# Tuning a minibinder against a bacterial cytochrome c domain

The target was a bacterial cytochrome c domain-containing protein.

Target sequence: MSQSGPPKEAVTMMKRFALMMSLCLAPAAHAADDVVEVWKAKCKSCHGDTGKADTKMGKKESITDMSQPAWQAAQSDADIRVAIADGSPRNTKMKAFKDKLTAAQIDALVGYIRTMKAK

Starting binder sequence: DDLEALVAGESPAVRRIARRVWRQIRKKIDATDPGSLDREFQERMFETAASYFRYYLRENGLAGLPAAAQARVLRVFQRLIRRRIRRKIRRAQ

Here is the predicted structure of the unmutated complex.
Amino acid sequence: MSQSGPPKEAVTMMKRFALMMSLCLAPAAHAADDVVEVWKAKCKSCHGDTGKADTKMGKKESITDMSQPAWQAAQSDADIRVAIADGSPRNTKMKAFKDKLTAAQIDALVGYIRTMKAK
Amino acid sequence: DDLEALVAGESPAVRRIARRVWRQIRKKIDATDPGSLDREFQERMFETAASYFRYYLRENGLAGLPAAAQARVLRVFQRLIRRRIRRKIRRAQ
């Protein structure tokens, strides 16, 4: 009657730690790639490729040109996040995306919108 | 409504904005399943209230409202959000 030694517990703990590390890296990398696809699929038809809202729907609904430096400066990251997650107080046709996008995807969209600031 | 008493000392324009924001936030709370009314949801509702309040201040020419006045109204939203969520959870039990 031999005891199997404690190495099993140490190996299990190391495997769980390694899995946690891998998981942290994967979401960040995937979120960056996903954001362009998410924009194209869910945002572009209204906001345009570069956030200028120079689309048929953007003109019809008077959607703000988010590439304008003044608009970018006036909006905190939290303001942009709220508009995506819970909808805009300005226009009810901007749907709430909380139940359609992950928090990581919404945060990636906030960063992506910041890259649209006109130079 | 508790909102009117809590903002009675604010200007008419600020009271009007506070009512509009609270109506929008109240609807979101009321539409949310009680099992989803956790602390993360509460914090999100407060962030949304603050964002909507800042938007309406800008739209009404009140972007310069003193920080102290803004903080007073934001504390009212925080209190009302917490109260509404707790009441909804209790009624579901």

All structures and outcomes below were predicted by computation, and none was measured.

## The surface around target V82, D86 and P89

The starting binder served as the first template. The predicted effect of Y to W at position 52, in its third helix, was much weaker binding. Y52 had rested against target V82 and P89 while hydrogen bonding to the backbone of target D86 and G87. Tryptophan kept the packing but made neither bond, and binder Y56 lost its bond to the target P89 backbone. Bulk apparently could not replace these polar contacts.

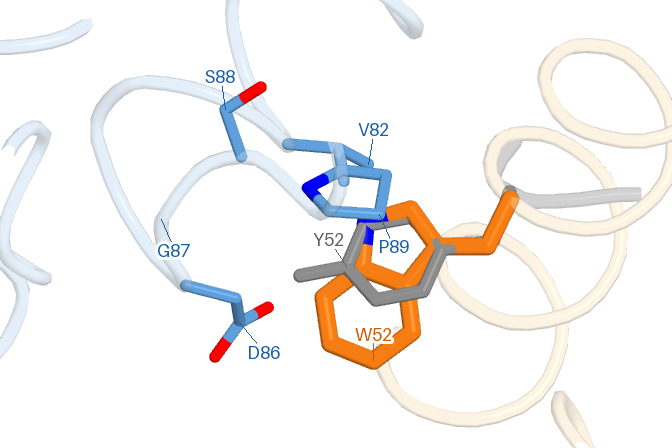
Y to W at position 52 near target V82, D86, G87 and P89, with the old side chain gray, the new one orange and target residues blue. These views use one predicted model apiece and draw its polar contacts as dashes; the discussion ignores those that don't recur across predictions.

Against the template, Q to Y at position 24, T to Y at position 48 and Y to E at position 55 were predicted to make a far poorer binder. No reliable pose emerged. Q24, in helix 2, had only grazed target P89, whereas in helix 3, T48 had touched target V82 and D86, and Y55 target P89 and R90. Crowding at position 48 was one possible cause.

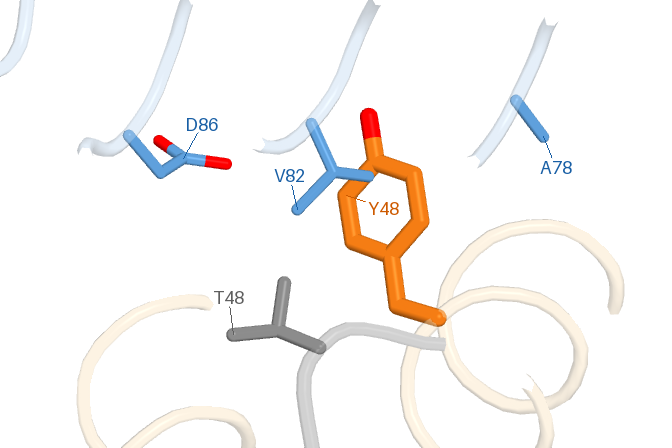
T to Y at position 48, with target A78, V82 and D86.

The next design combined E to L at position 47, Y to E at position 56 and R to Y at position 58, all in helix 3. Predicted affinity fell sharply. E56 paired with target R90 and Y58 reached target T64, W71 and A74, but position 47 lost its salt bridge to target R81, position 56 its bond to target P89, and binder R44 its salt bridge to target D86. The losses seemingly outweighed the gains.

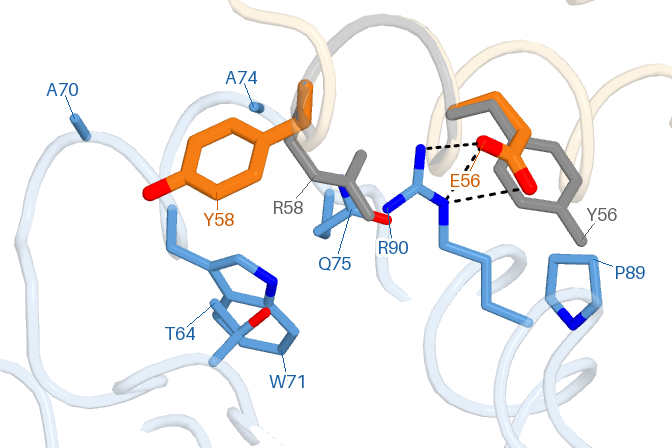
R to Y at position 58 and Y to E at position 56 near target W71, A74 and R90, with the old binder overlaid on the new pose.

Introduced alone, Y to F at position 52 was a major setback for modelled binding, leaving no dependable pose. Phenylalanine is tyrosine without the hydroxyl, so this result pointed to that group, and its bonds to the backbone of target D86 and G87, as an anchor.

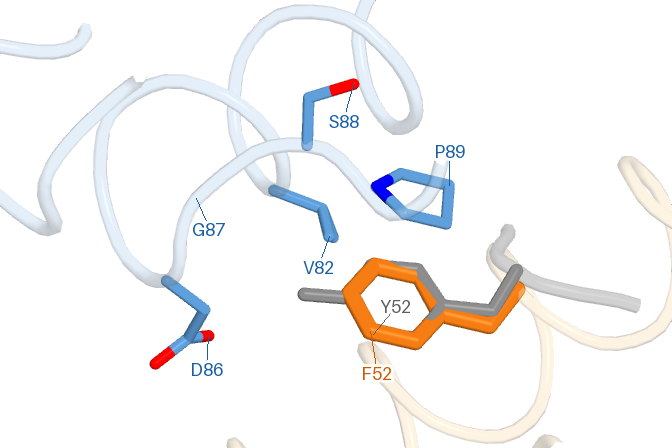
Y to F at position 52, with target V82, D86, G87 and P89.

The prediction was that Q to D at position 24, Y to H at position 52 and R to F at position 58 weakened binding. The binder shifted, with F58 against target T64, A70 and W71 and D24 making no lasting contact. H52 still touched target P89 but lacked tyrosine's backbone bonds, perhaps being too short. Binder K28 and T48 also lost hydrogen bonds to target D86.

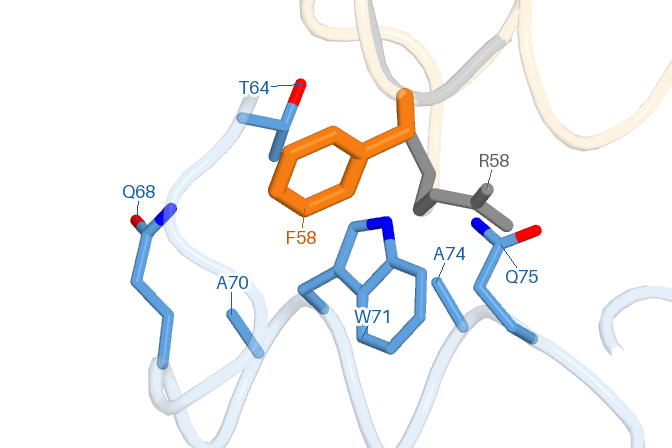
R to F at position 58 near target T64, A70 and W71, with the old binder overlaid on the new pose.

The expected effect of T to H at position 48, S to L at position 51 and Y to I at position 52 was far weaker binding. The binder could not be placed with confidence. These substitutions removed hydroxyls that had bonded to target D79, D86 and G87, although their separate costs remained unknown.

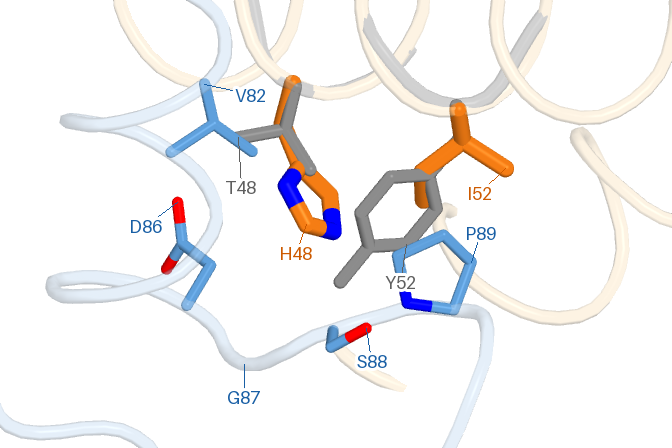
T to H at position 48 and Y to I at position 52 near target V82, D86 and P89, with the variant overlaid on the template's pose.

Compared with the template, Q to F at position 24 with M to S at position 45, in helix 3, was predicted to give a poorer binder. F24 lay against target D86, S88 and P89, while S45 lost methionine's faint contact with D86. Binder K28 gained a salt bridge to target D86, but both it and Y52 lost their bonds to that residue's backbone. The new ring may have disturbed its neighbours.

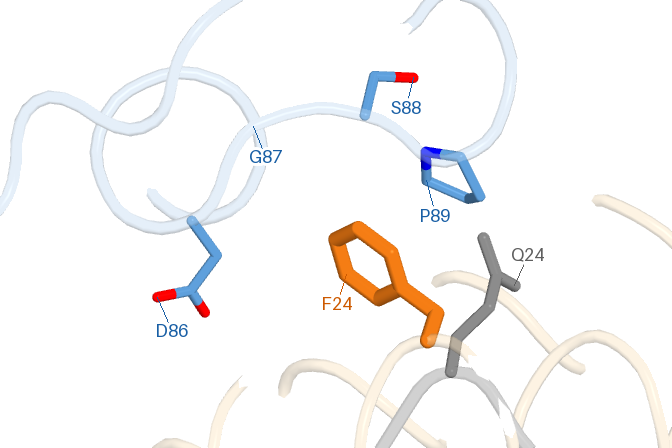
Q to F at position 24, with target D86, S88 and P89.

Next came T to V at position 48, which left predicted affinity about the same. Valine, similar in shape to threonine, kept the packing against target V82 and D86 without the hydrogen bond to D86. That bond therefore seemed dispensable. The template stayed as it was.

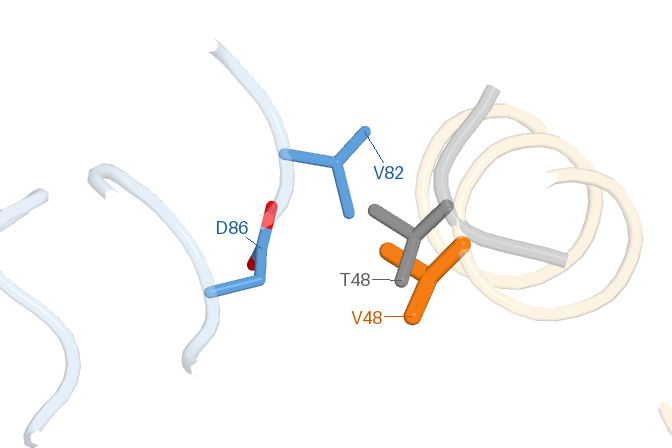
T to V at position 48, with target V82 and D86.

Placed in the template, Y to E at position 52 was a severe setback for predicted binding, and no trustworthy pose was found. Glutamate removed both ring and hydroxyl, and its negative charge was probably unwelcome beside target D86.

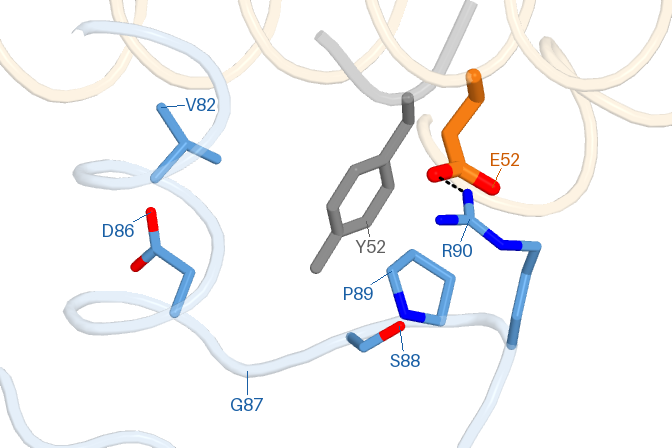
Y to E at position 52, with target V82, D86, P89 and R90.

The expectation from modelling was that S to R at position 51, Y to Q at position 52 and Y to V at position 56 greatly weakened binding. The pose was again uncertain. Two rings that had covered target P89 were gone, and arginine may have been too large for serine's place against target V82.

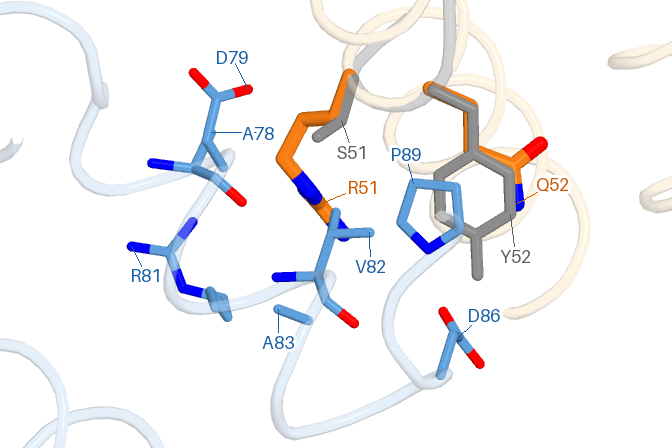
Y to Q at position 52 and S to R at position 51 near target D79, V82 and D86, with the variant overlaid on the template's pose.

The predicted effect of Q to L at position 42, T to V at position 48 and R to E at position 87 was stronger binding, and this design became the template. V48 again sat against target V82 and D86. Binder positions 42, in helix 3, and 87, in helix 4, had no stable target contact before or after. Since valine alone had been neutral, the contacts did not explain the gain.

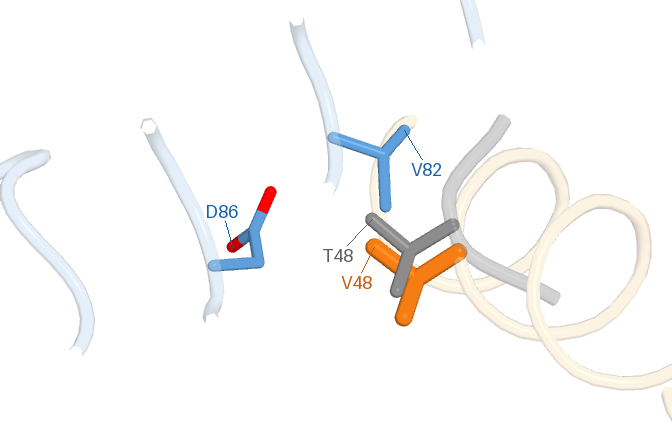
T to V at position 48 beside target V82 and D86.

## Target D79 and the loop around P89

Against the new template, R to H at position 54, in helix 3, was predicted to leave a poorer binder. R54 had formed a salt bridge with target D79. Histidine, shorter and mostly uncharged, made no lasting contact, suggesting that the charge pair mattered.

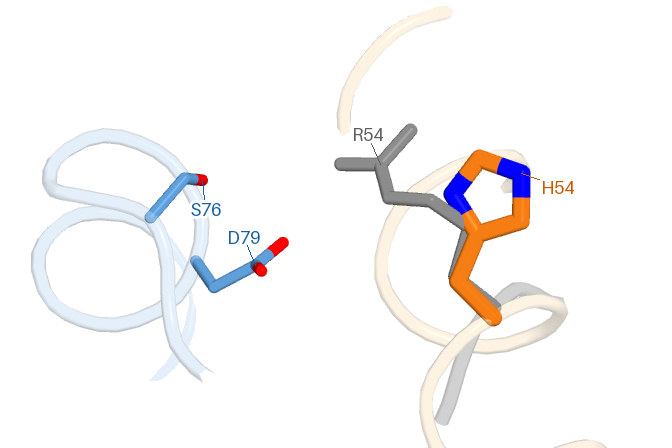
R to H at position 54, with target S76 and D79.

Another design carried Q to L at position 24, E to A at position 43 and Y to W at position 52. Its computed affinity was lower. In this template Q24 had bonded to the backbone of target P89, a residue that L24 merely brushed. Position 43, in helix 3, stayed out of contact. W52 again lacked the bonds to target D86 and G87, making it the likeliest cause.

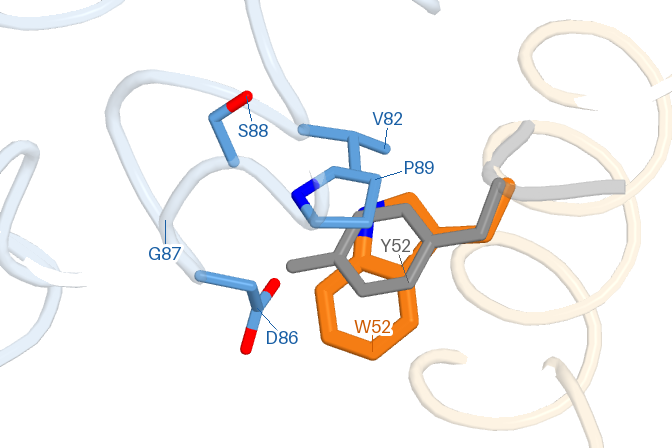
Y to W at position 52, with target V82, D86, G87 and P89.

Introduced together, L to A at position 3, Y to W at position 52 and Y to V at position 55 were a large setback for predicted binding. Position 3, in helix 1, did not engage the target. W52 bonded to the backbone of target G87 but not D86, and V55 only skimmed target D79 and P89, giving up tyrosine's packing against P89 and R90. Either loss could have contributed.

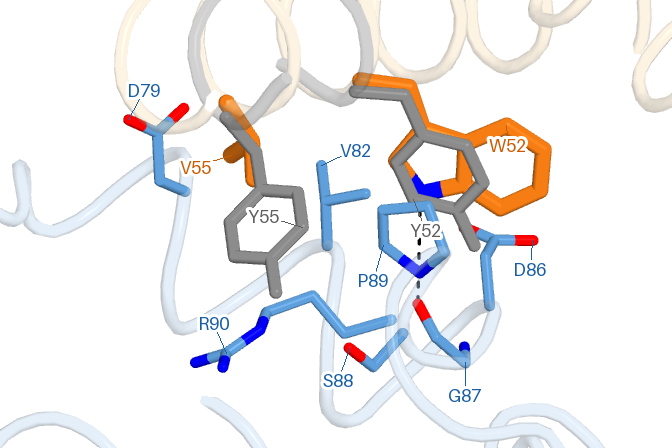
Y to W at position 52 and Y to V at position 55, with target D79, D86, G87 and P89.

The prediction was that Y to V at position 55 with Y to L at position 56 strengthened binding, and both entered the template. V55 nestled against target D79 and P89, while L56 stayed on P89 without tyrosine's backbone bond. Binder R44 lost contact with the like-charged target K98, and binder R58 now touched target A74, hydrogen bonded to Q75 and formed a salt bridge with D79. The smaller side chains may have let the helix settle better. In hindsight, V55 was probably not the previous design's main problem.

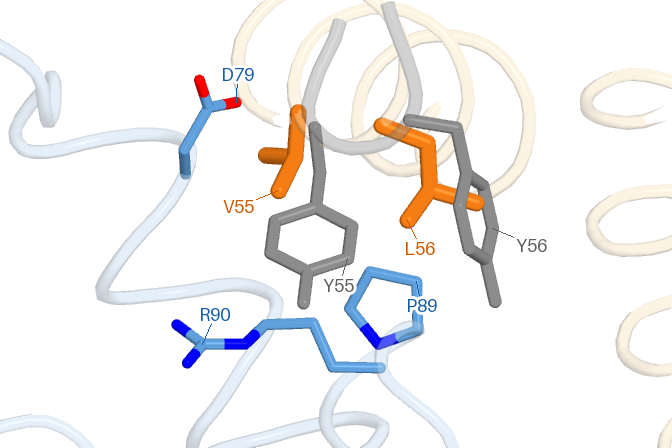
Y to V at position 55 and Y to L at position 56, with target D79, P89 and R90.

## The rim and centre of the interface

The computed effect of E to W at position 47 with L to M at position 56 was much weaker binding. E47 by then only grazed target V82, and W47 did little more, while M56 still lay against target P89. Binder R58 lost its salt bridge to target D79, but the contacts hardly explained so large a drop.

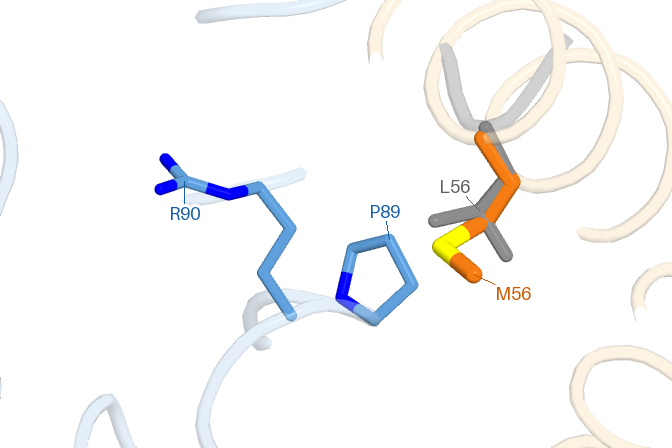
L to M at position 56, with target P89 and R90.

Against the template, Q to L at position 24 alone was predicted to give a better binder, and it was carried forward. Glutamine had both touched target P89 and bonded to its backbone, whereas leucine kept only the packing. A nonpolar side chain plausibly suited the proline ring, already flanked by binder V55 and L56. Its earlier pairing with W52, on another template, may have hidden this benefit.

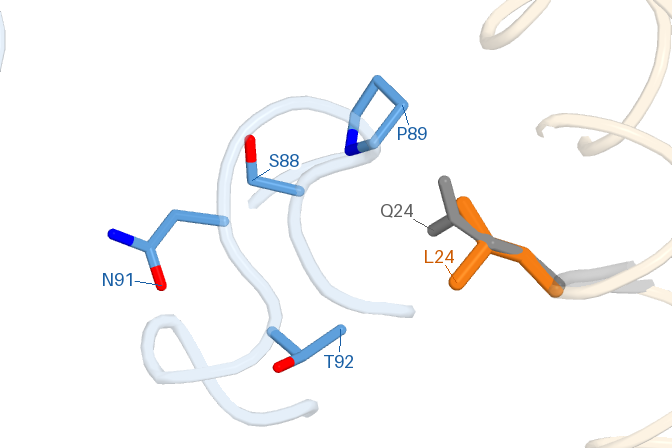
Q to L at position 24, with target S88, P89, N91 and T92.

With R to Q at position 54, modelled affinity fell below the template's. The salt bridge to target D79 disappeared, and glutamine found no steady partner. As with histidine, polarity alone seemed no substitute for arginine's reach and charge.

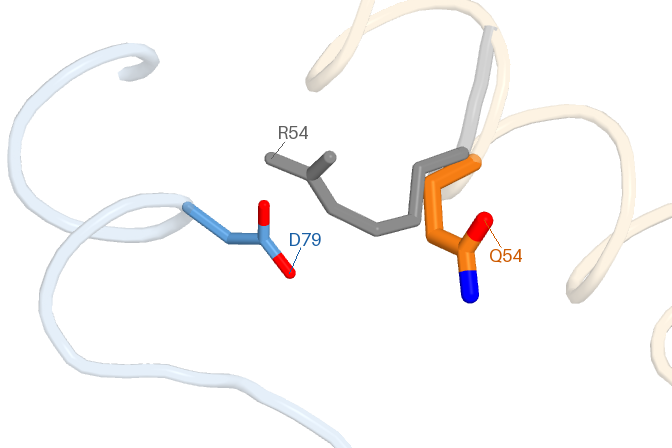
R to Q at position 54, with target D79.

Brought into the template, V to K at position 48 and Y to L at position 52 were a heavy setback for predicted binding, with no convincing pose. Leucine could not supply tyrosine's hydrogen bonds, and lysine put a long, charged side chain where valine had met target V82. Any attraction to target D86 apparently did not compensate.

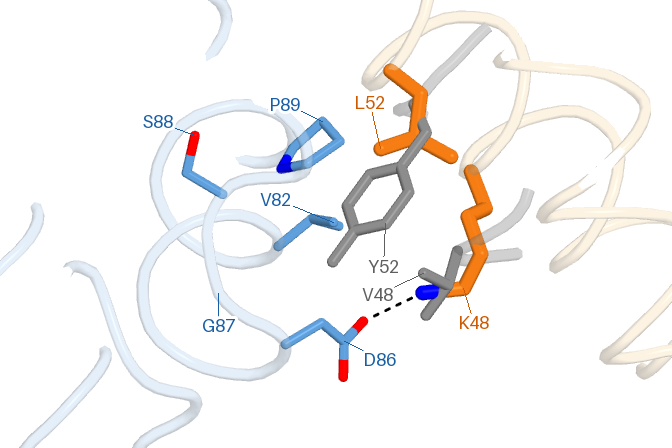
Y to L at position 52 and V to K at position 48 near target V82, D86 and P89, with the variant overlaid on the template's pose.

## The whole interface

The best design carried Q to L at positions 24 and 42, T to V at position 48, Y to V at position 55, Y to L at position 56 and R to E at position 87. It was predicted to bind far better than the starting binder, through a confidently modelled interface.

Final binder sequence: DDLEALVAGESPAVRRIARRVWRLIRKKIDATDPGSLDREFLERMFEVAASYFRVLLRENGLAGLPAAAQARVLRVFQRLIRRRIREKIRRAQ

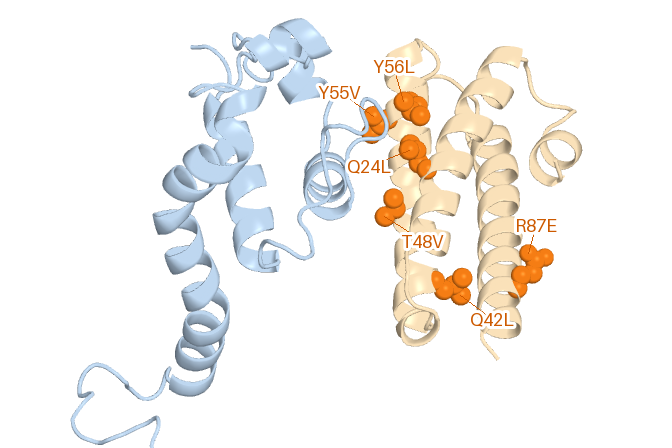
The final complex, with the target pale blue, the binder pale orange and side chains that differ from the start as orange spheres.

Above all, the predictions favored tyrosine at binder position 52, packed against target V82, G87 and P89 and hydrogen bonded to the backbone of D86 and G87. Around target P89 they favored aliphatic side chains, namely binder L24, V55 and L56, the last two supported only as a pair. Against target V82, compact residues served: threonine or valine at position 48, and serine at position 51, which also bonded to target D79.

Around this centre, the predictions favored complementary charges. Binder R54, paired with target D79, had the most direct support. In the final model, binder R44 and K28 also held target D86, binder R58 met target A74 and Q75, binder E59 paired with target R90, and binder R20 bonded to the target P89 backbone, though none of these was tested alone.

The substitutions to avoid were any tried in place of Y52, even phenylalanine, and those that removed the charge of R54. Large residues at positions 48 and 51 and hydrophobic replacements for E47 also looked unfavorable in the predictions, but less certainly, because they appeared only alongside other substitutions.